The target is a ChsH2 C-terminal OB-fold domain-containing protein from Pseudomonadota.

Target sequence: MAEIRPDLEYLSFLNEGKFCIQRSSGSGKYVFYPRTIAPGSGLDDLEWVEADGRGTVYSTTTVRARPPKSDYNVSLIQLQEGPRMMSRVEGVAPDAVCIGMPVKARILIEGDEPPYIVFDPA

Starting minibinder sequence: GEVPLPFRVGDRLIKVRITRESEDEWRAVFFEIDENGNERKVAEFLIRRRNGRHELEALDAGDLPMAYLLLILAEVLDYIQ

Predicted complex (target, then binder):
């Protein structure tokens, strides 16, 4: 029996230019980190839906990088749909990222690395 | 606890060992597991809960692709609620 890989499905959507998250068909609750079983209920009723992409910065921290890499932020984003996701706010210095800042998702693909979502100030 | 949480991201297997440091503080240490079962530390974060929110301090962001790190951190925060 083939193994279900929600993490690969998520990345596949991103490679197609679609930011998708999961939603329980039974509860209507959205979830993020890709998974096979809805948290709480334990039901196998998750479906992929395209996310709106709007959110706000819920928390932020500066990651101290080793030279020659630059410091960057790692920020928890509260999605409009409810879930929080870890990401990075682009286009601003790490010190300029603040709690409550409105942001919008953008798919980032860098060479042969796996794609991911970053956020721009909205 | 200290129960490792497993994650599969791409072709890589990551385990996260979470240790509660205090009532509102956790340490999350990320290990990559190779084909032979060997563990290599790849990241470490300190997580604090303040005013009903989580704050993260990256003690070692490691060498994981950002895509994988971001996915795993989201689940870790959901777990320690």
């Amino acid at each position: 029996m083939a193994e279900i890989r929600p993490d690969l499905e998520y990345l596949s959507f991103l490679n197609e230019g679609k930011f998708c998250i999961q939603r329980s068909s039974g509860s209507g609750k959205y979830v993020f980190y890709p998974r096979t079983i809805a948290p709480g209920s334990g039901l196998d009723d998750l479906e992929w839906v395209e996310a709106d992409g709007r959110g706000t910065v819920y928390s932020t921290t500066t990651v101290r990088a080793r030279p020659p890499k630059s410091d960057y932020n790692v920020s928890l984003i509260q999605l409009q749909e409810g879930p929080r996701m870890m990401s990075r706010v682009e286009g601003v210095a790490p010190d300029a990222v603040c709690i409550g800042m409105p942001v919008k998702a953008r798919i980032l693909i860098e060479g042969d690395e796996p794609p991911y979502i970053v956020f721009d100030p909205a | 606890g200290e129960v490792p949480l497993p994650f599969r991201v791409g072709d890589r297997l990551i385990k996260v060992r979470i240790t509660r440091e205090s009532e509102d503080e956790w340490r999350a240490v990320f290990f990559e597991i190779d084909e032979n079962g060997n563990e290599r530390k790849v990241a470490e974060f300190l997580i604090r809960r303040r005013n009903g929110r989580h704050e993260l301090e990256a003690l070692d962001a490691g060498d994981l692709p950002m895509a994988y790190l971001l996915l795993i951190l989201a689940e870790v925060l959901d777990y320690i609620q």

All structures and binding effects here are computed, and only experiments could confirm them.

How does G52V+P65F+E75W affect the binder's affinity for the target?

Prediction: Affinity decreases sharply. In the parent sequence, G52 makes a backbone hydrogen bond to target Y58, P65 rests against target P114, and helix residue E75 touches target Y33 and pairs with target R35. All three changes add bulk at existing contacts, so crowding is plausible, but the mutant cannot be placed reliably enough to tell.

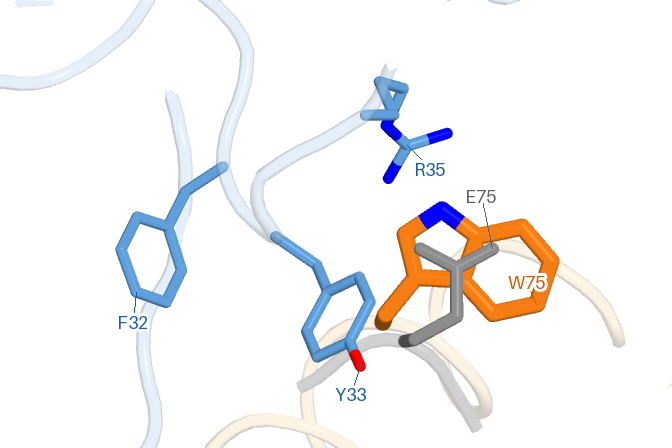
E75W overlaid on the parent's pose near target F32, Y33 and R35, with the old side chain gray, the new one orange and target residues blue. These views use one predicted model apiece and draw its polar contacts as dashes; the text goes by what most predictions agree on, which may be fewer bonds.

Is the interaction likely to be reinforced by A67S+L70I+L71R?

Prediction: No, it is likely badly undermined, and no dependable pose emerges. On the parent's helix, A67 meets target P114 and Y116, L70 meets target M86, S87 and Y116, and L71 sits among target Y10, F32, Y33 and P34. A charged arginine seems ill suited to that largely aromatic patch, though the other changes may contribute.

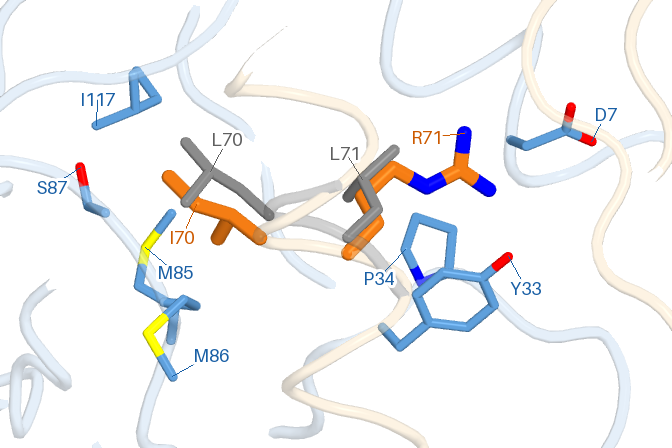
L70I and L71R overlaid on the parent's pose, with target Y33, P34, M86 and S87.

In short, what is the expected effect of F7M+E75N on binding?

Prediction: It is expected to have little effect. In the binder's first strand, M7 only grazes target Y33, which F7 lay against. N75 keeps its contact with that tyrosine but loses the salt bridge to target R35, and binder L71 loses target P34. The salt bridge appears dispensable here.

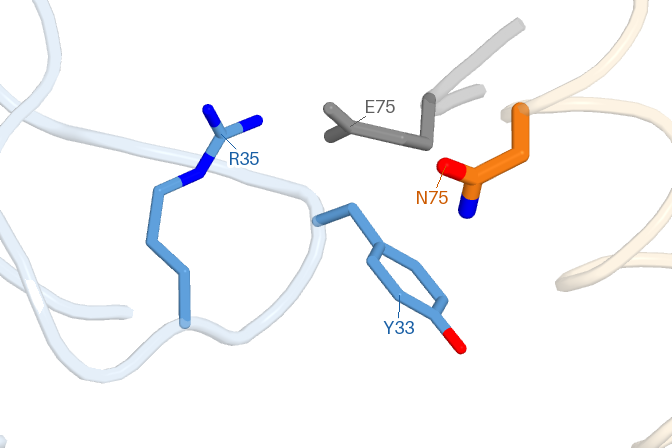
E75N beside target Y33 and R35.

What's L70F+D78E likely to do to binding?

Prediction: Likely very little. Binder F70 keeps the leucine's contacts and also reaches target R88, while E78 gives up the aspartate's salt bridge to target R35. A gain and a loss may cancel, or neither may matter much.

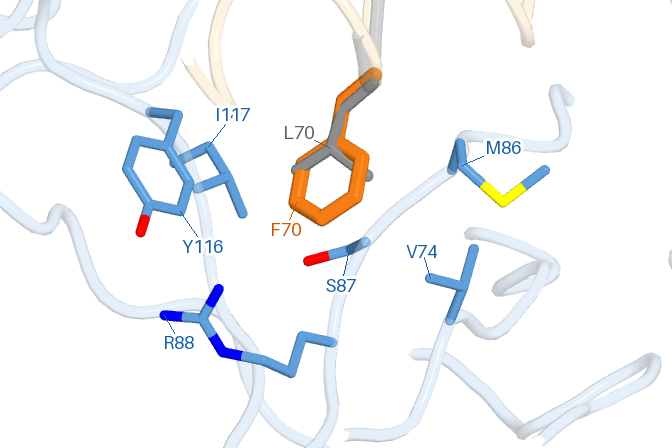
L70F with target M86, S87, R88 and Y116.

What effect does R53K+L56Y+A74N have on affinity?

Prediction: There is no discernible effect. On the binder's fifth strand, K53 shifts from target Y58 to I99, and Y56 lies against target T61 and V63 instead of M86. That strand and the preceding loop lose their backbone bonds to target Y58, S59 and T61. Possibly in compensation, helix residue N74 trades contact with target F32 for a hydrogen bond to the target's M86 backbone, and binder G62 bonds to target K69.

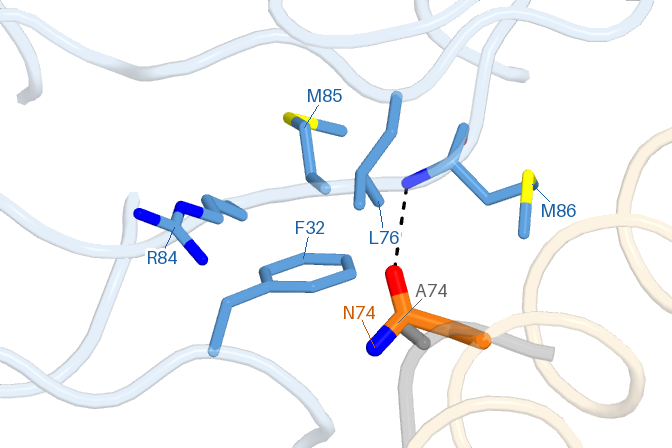
A74N near target F32, M85 and M86.

Is R53Y+I72F+L73F likely to strengthen the interaction?

Prediction: No, it is likely weakened. In the parent, R53 leans on target Y58, while the helix offers I72 at the fringe of target Y33 and L73 against target M86. Three new rings may be hard to accommodate, but with the mutant's placement uncertain, the cause stays open.

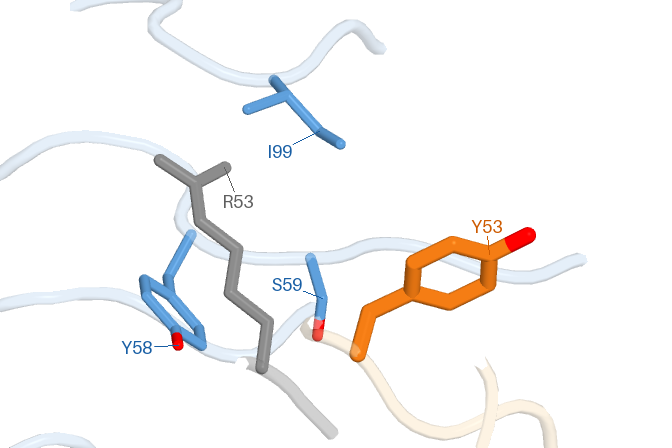
R53Y with target Y58, S59 and I99.

Briefly, what should we expect from R53M+Y68K+A74F?

Prediction: Binding is expected to diminish, again without a trustworthy pose. The changes remove the arginine beside target Y58, replace the ring against target P114 with a charged chain, and greatly enlarge the alanine facing target F32. Phenylalanine may be too large there, although it is not tested alone.

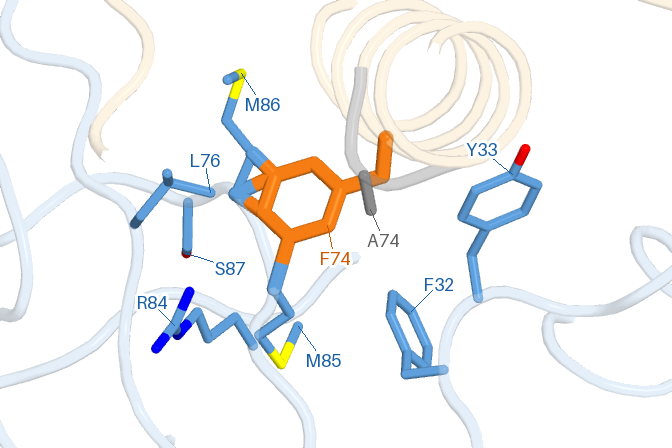
A74F among target F32, Y33, M85 and M86.

What's L56E+E75I likely to do?

Prediction: Likely next to nothing for binding. Binder E56 preserves both the backbone bond to target T61 and the contact with target M86; a backbone bond needs no particular side chain. I75 stays against target Y33 but cannot pair with R35. Binder R53 gains a bond to the target's Y58 backbone and contact with I99, and binder D78 bonds to target Y33, with no net benefit.

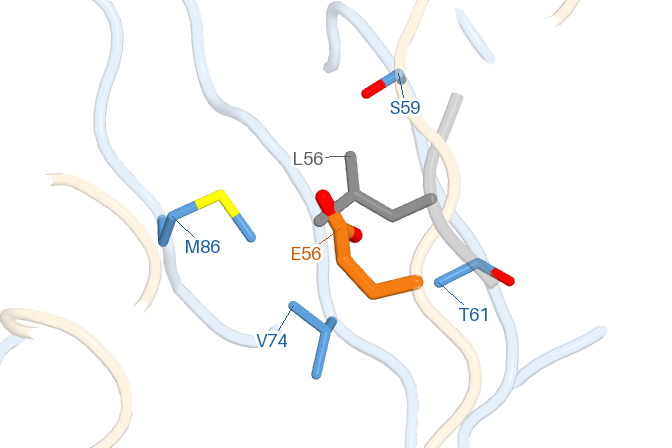
L56E beside target T61 and M86.

How does affinity respond to P4D+E55V+L70F?

Prediction: Affinity increases, and this mutant becomes the parent sequence. Binder position 4 stays clear of the target. V55, a residue well suited to strands, brushes target T60 where glutamate had no lasting contact, and binder R53 gains a bond to the target's Y58 backbone. F70 presents a broader surface to the same target M86, S87 and Y116. Since L70F brought no gain alongside D78E, the credit cannot go to it alone.

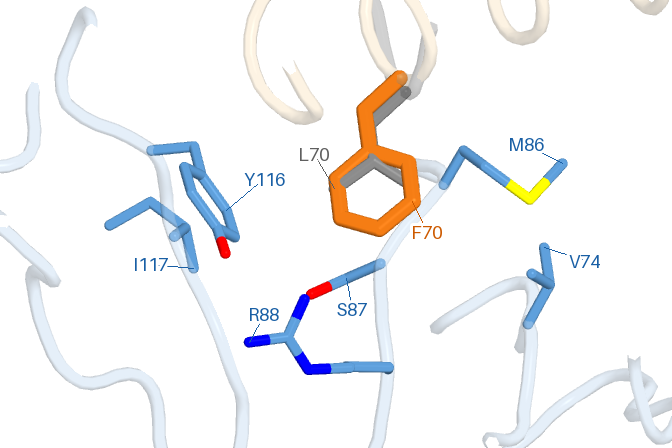
L70F against target M86, S87 and Y116.

Is the interaction likely to be reinforced by L56F+E75N?

Prediction: No, it is likely undermined. Binder F56 touches target T61 and M86 but loses the backbone bond to T61, and binder A58 leaves target V63. N75 keeps the contact with target Y33. Tyrosine at 56 came with the same losses, suggesting that a ring disturbs this strand, although that earlier mutant held its ground, perhaps through other contacts.

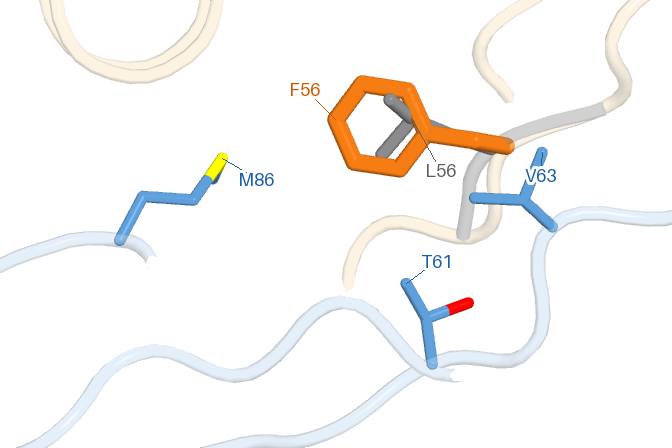
L56F with target T61, V63 and M86, the old binder overlaid on the new pose.

What is the expected effect of M66L+A67S+F70L+D78N?

Prediction: It is expected to diminish binding greatly. Binder L70 loses the ring's contact with target Y116, and binder L71 loses target P34 while gaining Y33. N78 swaps a salt bridge to target R35 for a bond to the target's F32 backbone, and binder E75 takes over the bridge. L66 adds target R88, and S67 keeps alanine's partners. These modest shifts do not fully explain so large a fall.

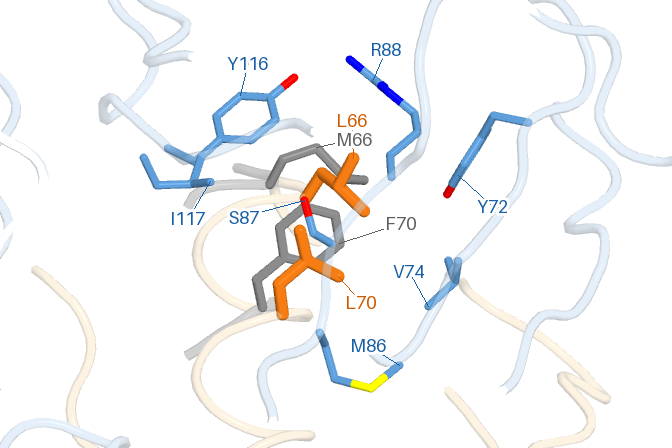
F70L and M66L near target Y72, M86, R88 and Y116.

What's R53G+H54Y+A67G+F70Y likely to do to binding?

Prediction: Likely diminish it. Binder G53 loses arginine's hold on target Y58 and I99, Y54 loses the backbone bond to target S59, and the flanking bonds to target Y58 and T61 go too. G67 leaves target P114 and only skims Y116, whereas Y70 keeps phenylalanine's contacts. The flexible glycines may loosen both strand and helix.

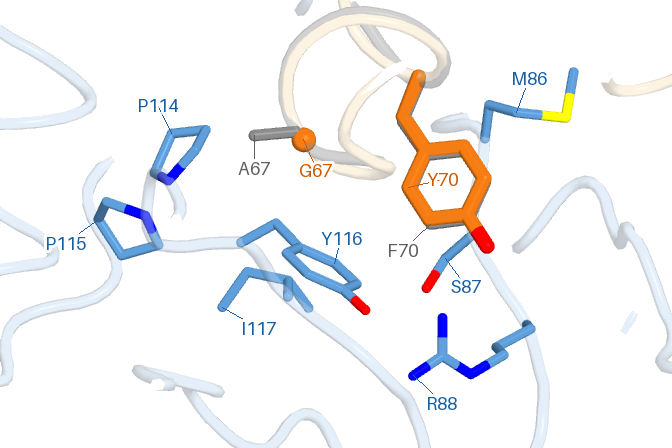
F70Y and A67G with target M86, S87, P114 and Y116.

What does E57I+F70M+L73D+D78E do to affinity?

Prediction: Affinity decreases steeply. The binder shifts on the target: M70 moves toward target Y10, F32 and Y33, and D73 leaves target M86 for F32 and a salt bridge with R35, which E78 no longer holds. I57 remains marginal at target T61. Despite new contacts, binder L56 loses its bond to T61, and binder P65 and A67 leave target P114. Putting a charge against the nonpolar M86 may prompt the move.

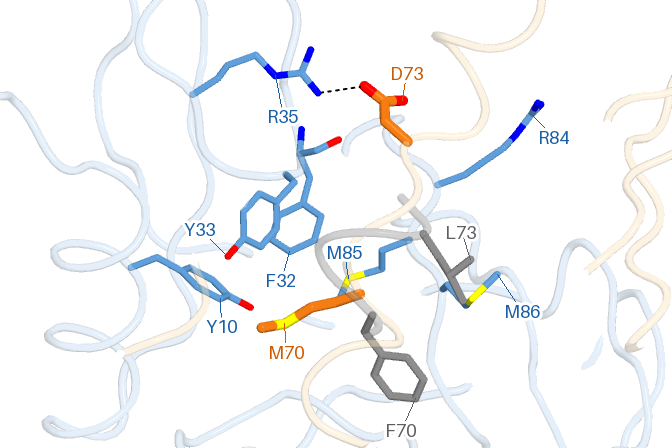
F70M and L73D with target Y10, F32, Y33, R35 and M86.

Is V55I+M66Y+F70L likely to strengthen the interaction?

Prediction: No, it is likely severely weakened, and the pose is unresolved. In the parent, V55 lightly touches target T60, M66 lies against target Y72 and Y116, and F70 covers target M86, S87 and Y116. A rigid tyrosine may fit poorly where methionine can bend. Both mutants restoring leucine at 70 fare badly, but both also alter binder M66.

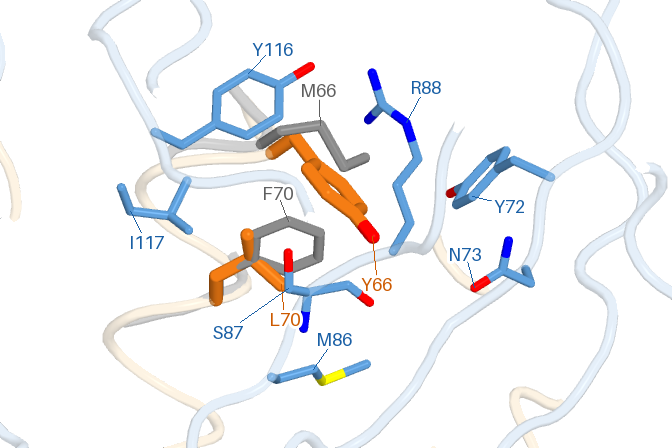
F70L and M66Y near target Y72, M86 and Y116.

For a short answer, what is the expected effect of F45W+A74S?

Prediction: It is expected to enhance binding greatly, and this mutant becomes the parent sequence. From the binder's fourth strand, the larger W45 reaches target V63 and V74, where phenylalanine had no steady contact. S74 stays against target F32 and adds a hydrogen bond to the target's M86 backbone, which asparagine made only while leaving F32. Binder F7 and L71 gain target Y33 and binder F70 gains target R88, while binder D78 releases target Y33 and R35. Either change, or both, could drive the gain.

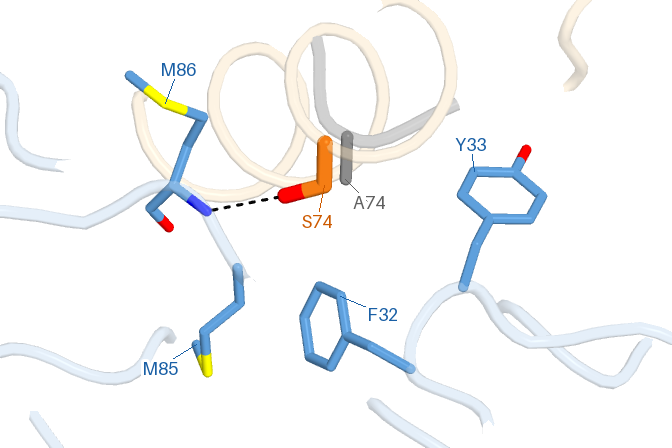
A74S beside target F32 and M86.

What's R12Y+F30I+L77E+D78E likely to do to binding?

Prediction: Likely enhance it, so this mutant becomes the parent sequence. Binder positions 12, 30 and 78 have no steady target contact before or after. Near the helix end, E77 gives up target M86 but stays against target L76 and forms a salt bridge with target R84. Binder Q81 also bonds to R84, and binder L56 gains target L76. The charge pairing is the most visible explanation, though it is not isolated.

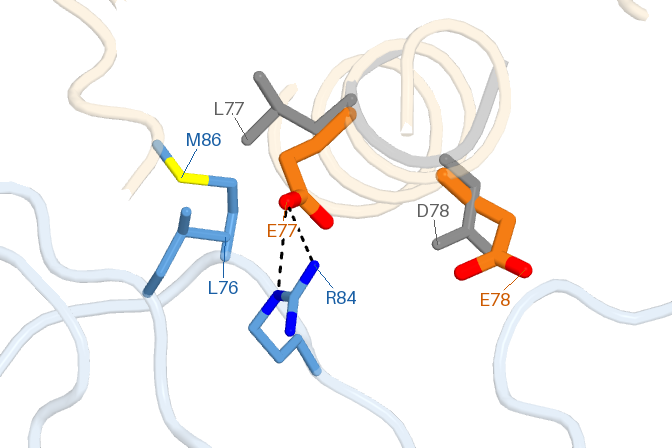
L77E and D78E near target L76, R84 and M86.

How does L56A+Y68F+L71F affect affinity?

Prediction: Affinity decreases markedly, and no reliable pose is found. Binder A56 shortens the side chain that met target L76 and M86, while F68 removes a hydroxyl from the ring beside target P114. F71 brings more bulk to the site formed by target Y10, F32, Y33 and P34. Lost packing and crowding are both plausible.

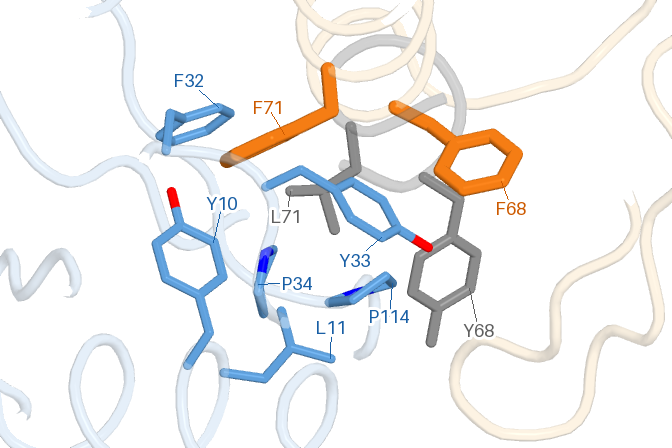
L71F and Y68F overlaid on the parent's pose, with target Y10, F32, Y33, P34 and P114.

The best design carries P4D+R12Y+F30I+F45W+E55V+L70F+A74S+L77E+D78E. It has a confidently modelled interface and is predicted to bind far better than the starting design.

Final sequence: GEVDLPFRVGDYLIKVRITRESEDEWRAVIFEIDENGNERKVAEWLIRRRNGRHVLEALDAGDLPMAYLFLILSEVEEYIQ

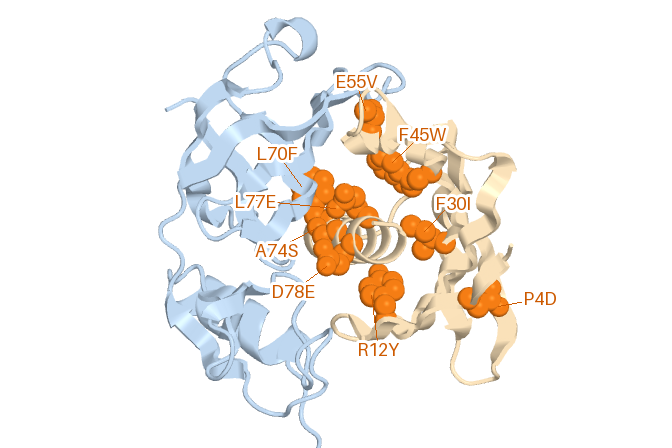
The final complex, with the target pale blue, the binder pale orange and side chains that differ from the start as orange spheres.

What, then, does this target want? The predictions favor a binder whose residues 52 to 56 make backbone bonds to target Y58, S59 and T61, with arginine at 53, valine at 55 and leucine at 56. Beside that strand, they favor a largely nonpolar helix face: M66 and A67 against target Y116, P65 and Y68 at target P114, F70 and L73 over target M86, and L71 in the patch around target F32. The improved designs also put tryptophan at 45 against target V74, a small hydrogen-bonding serine at 74 by the target's M86 backbone, and glutamate at 77 opposite target R84. Salt bridges to target R35 appear optional.

The predictions argue against replacing binder L71 with arginine or phenylalanine, putting a charge at 73, or a ring at 74, and against glycine at 53 or replacing A67. Each of these changes comes with others, so the warnings are inferences about combinations.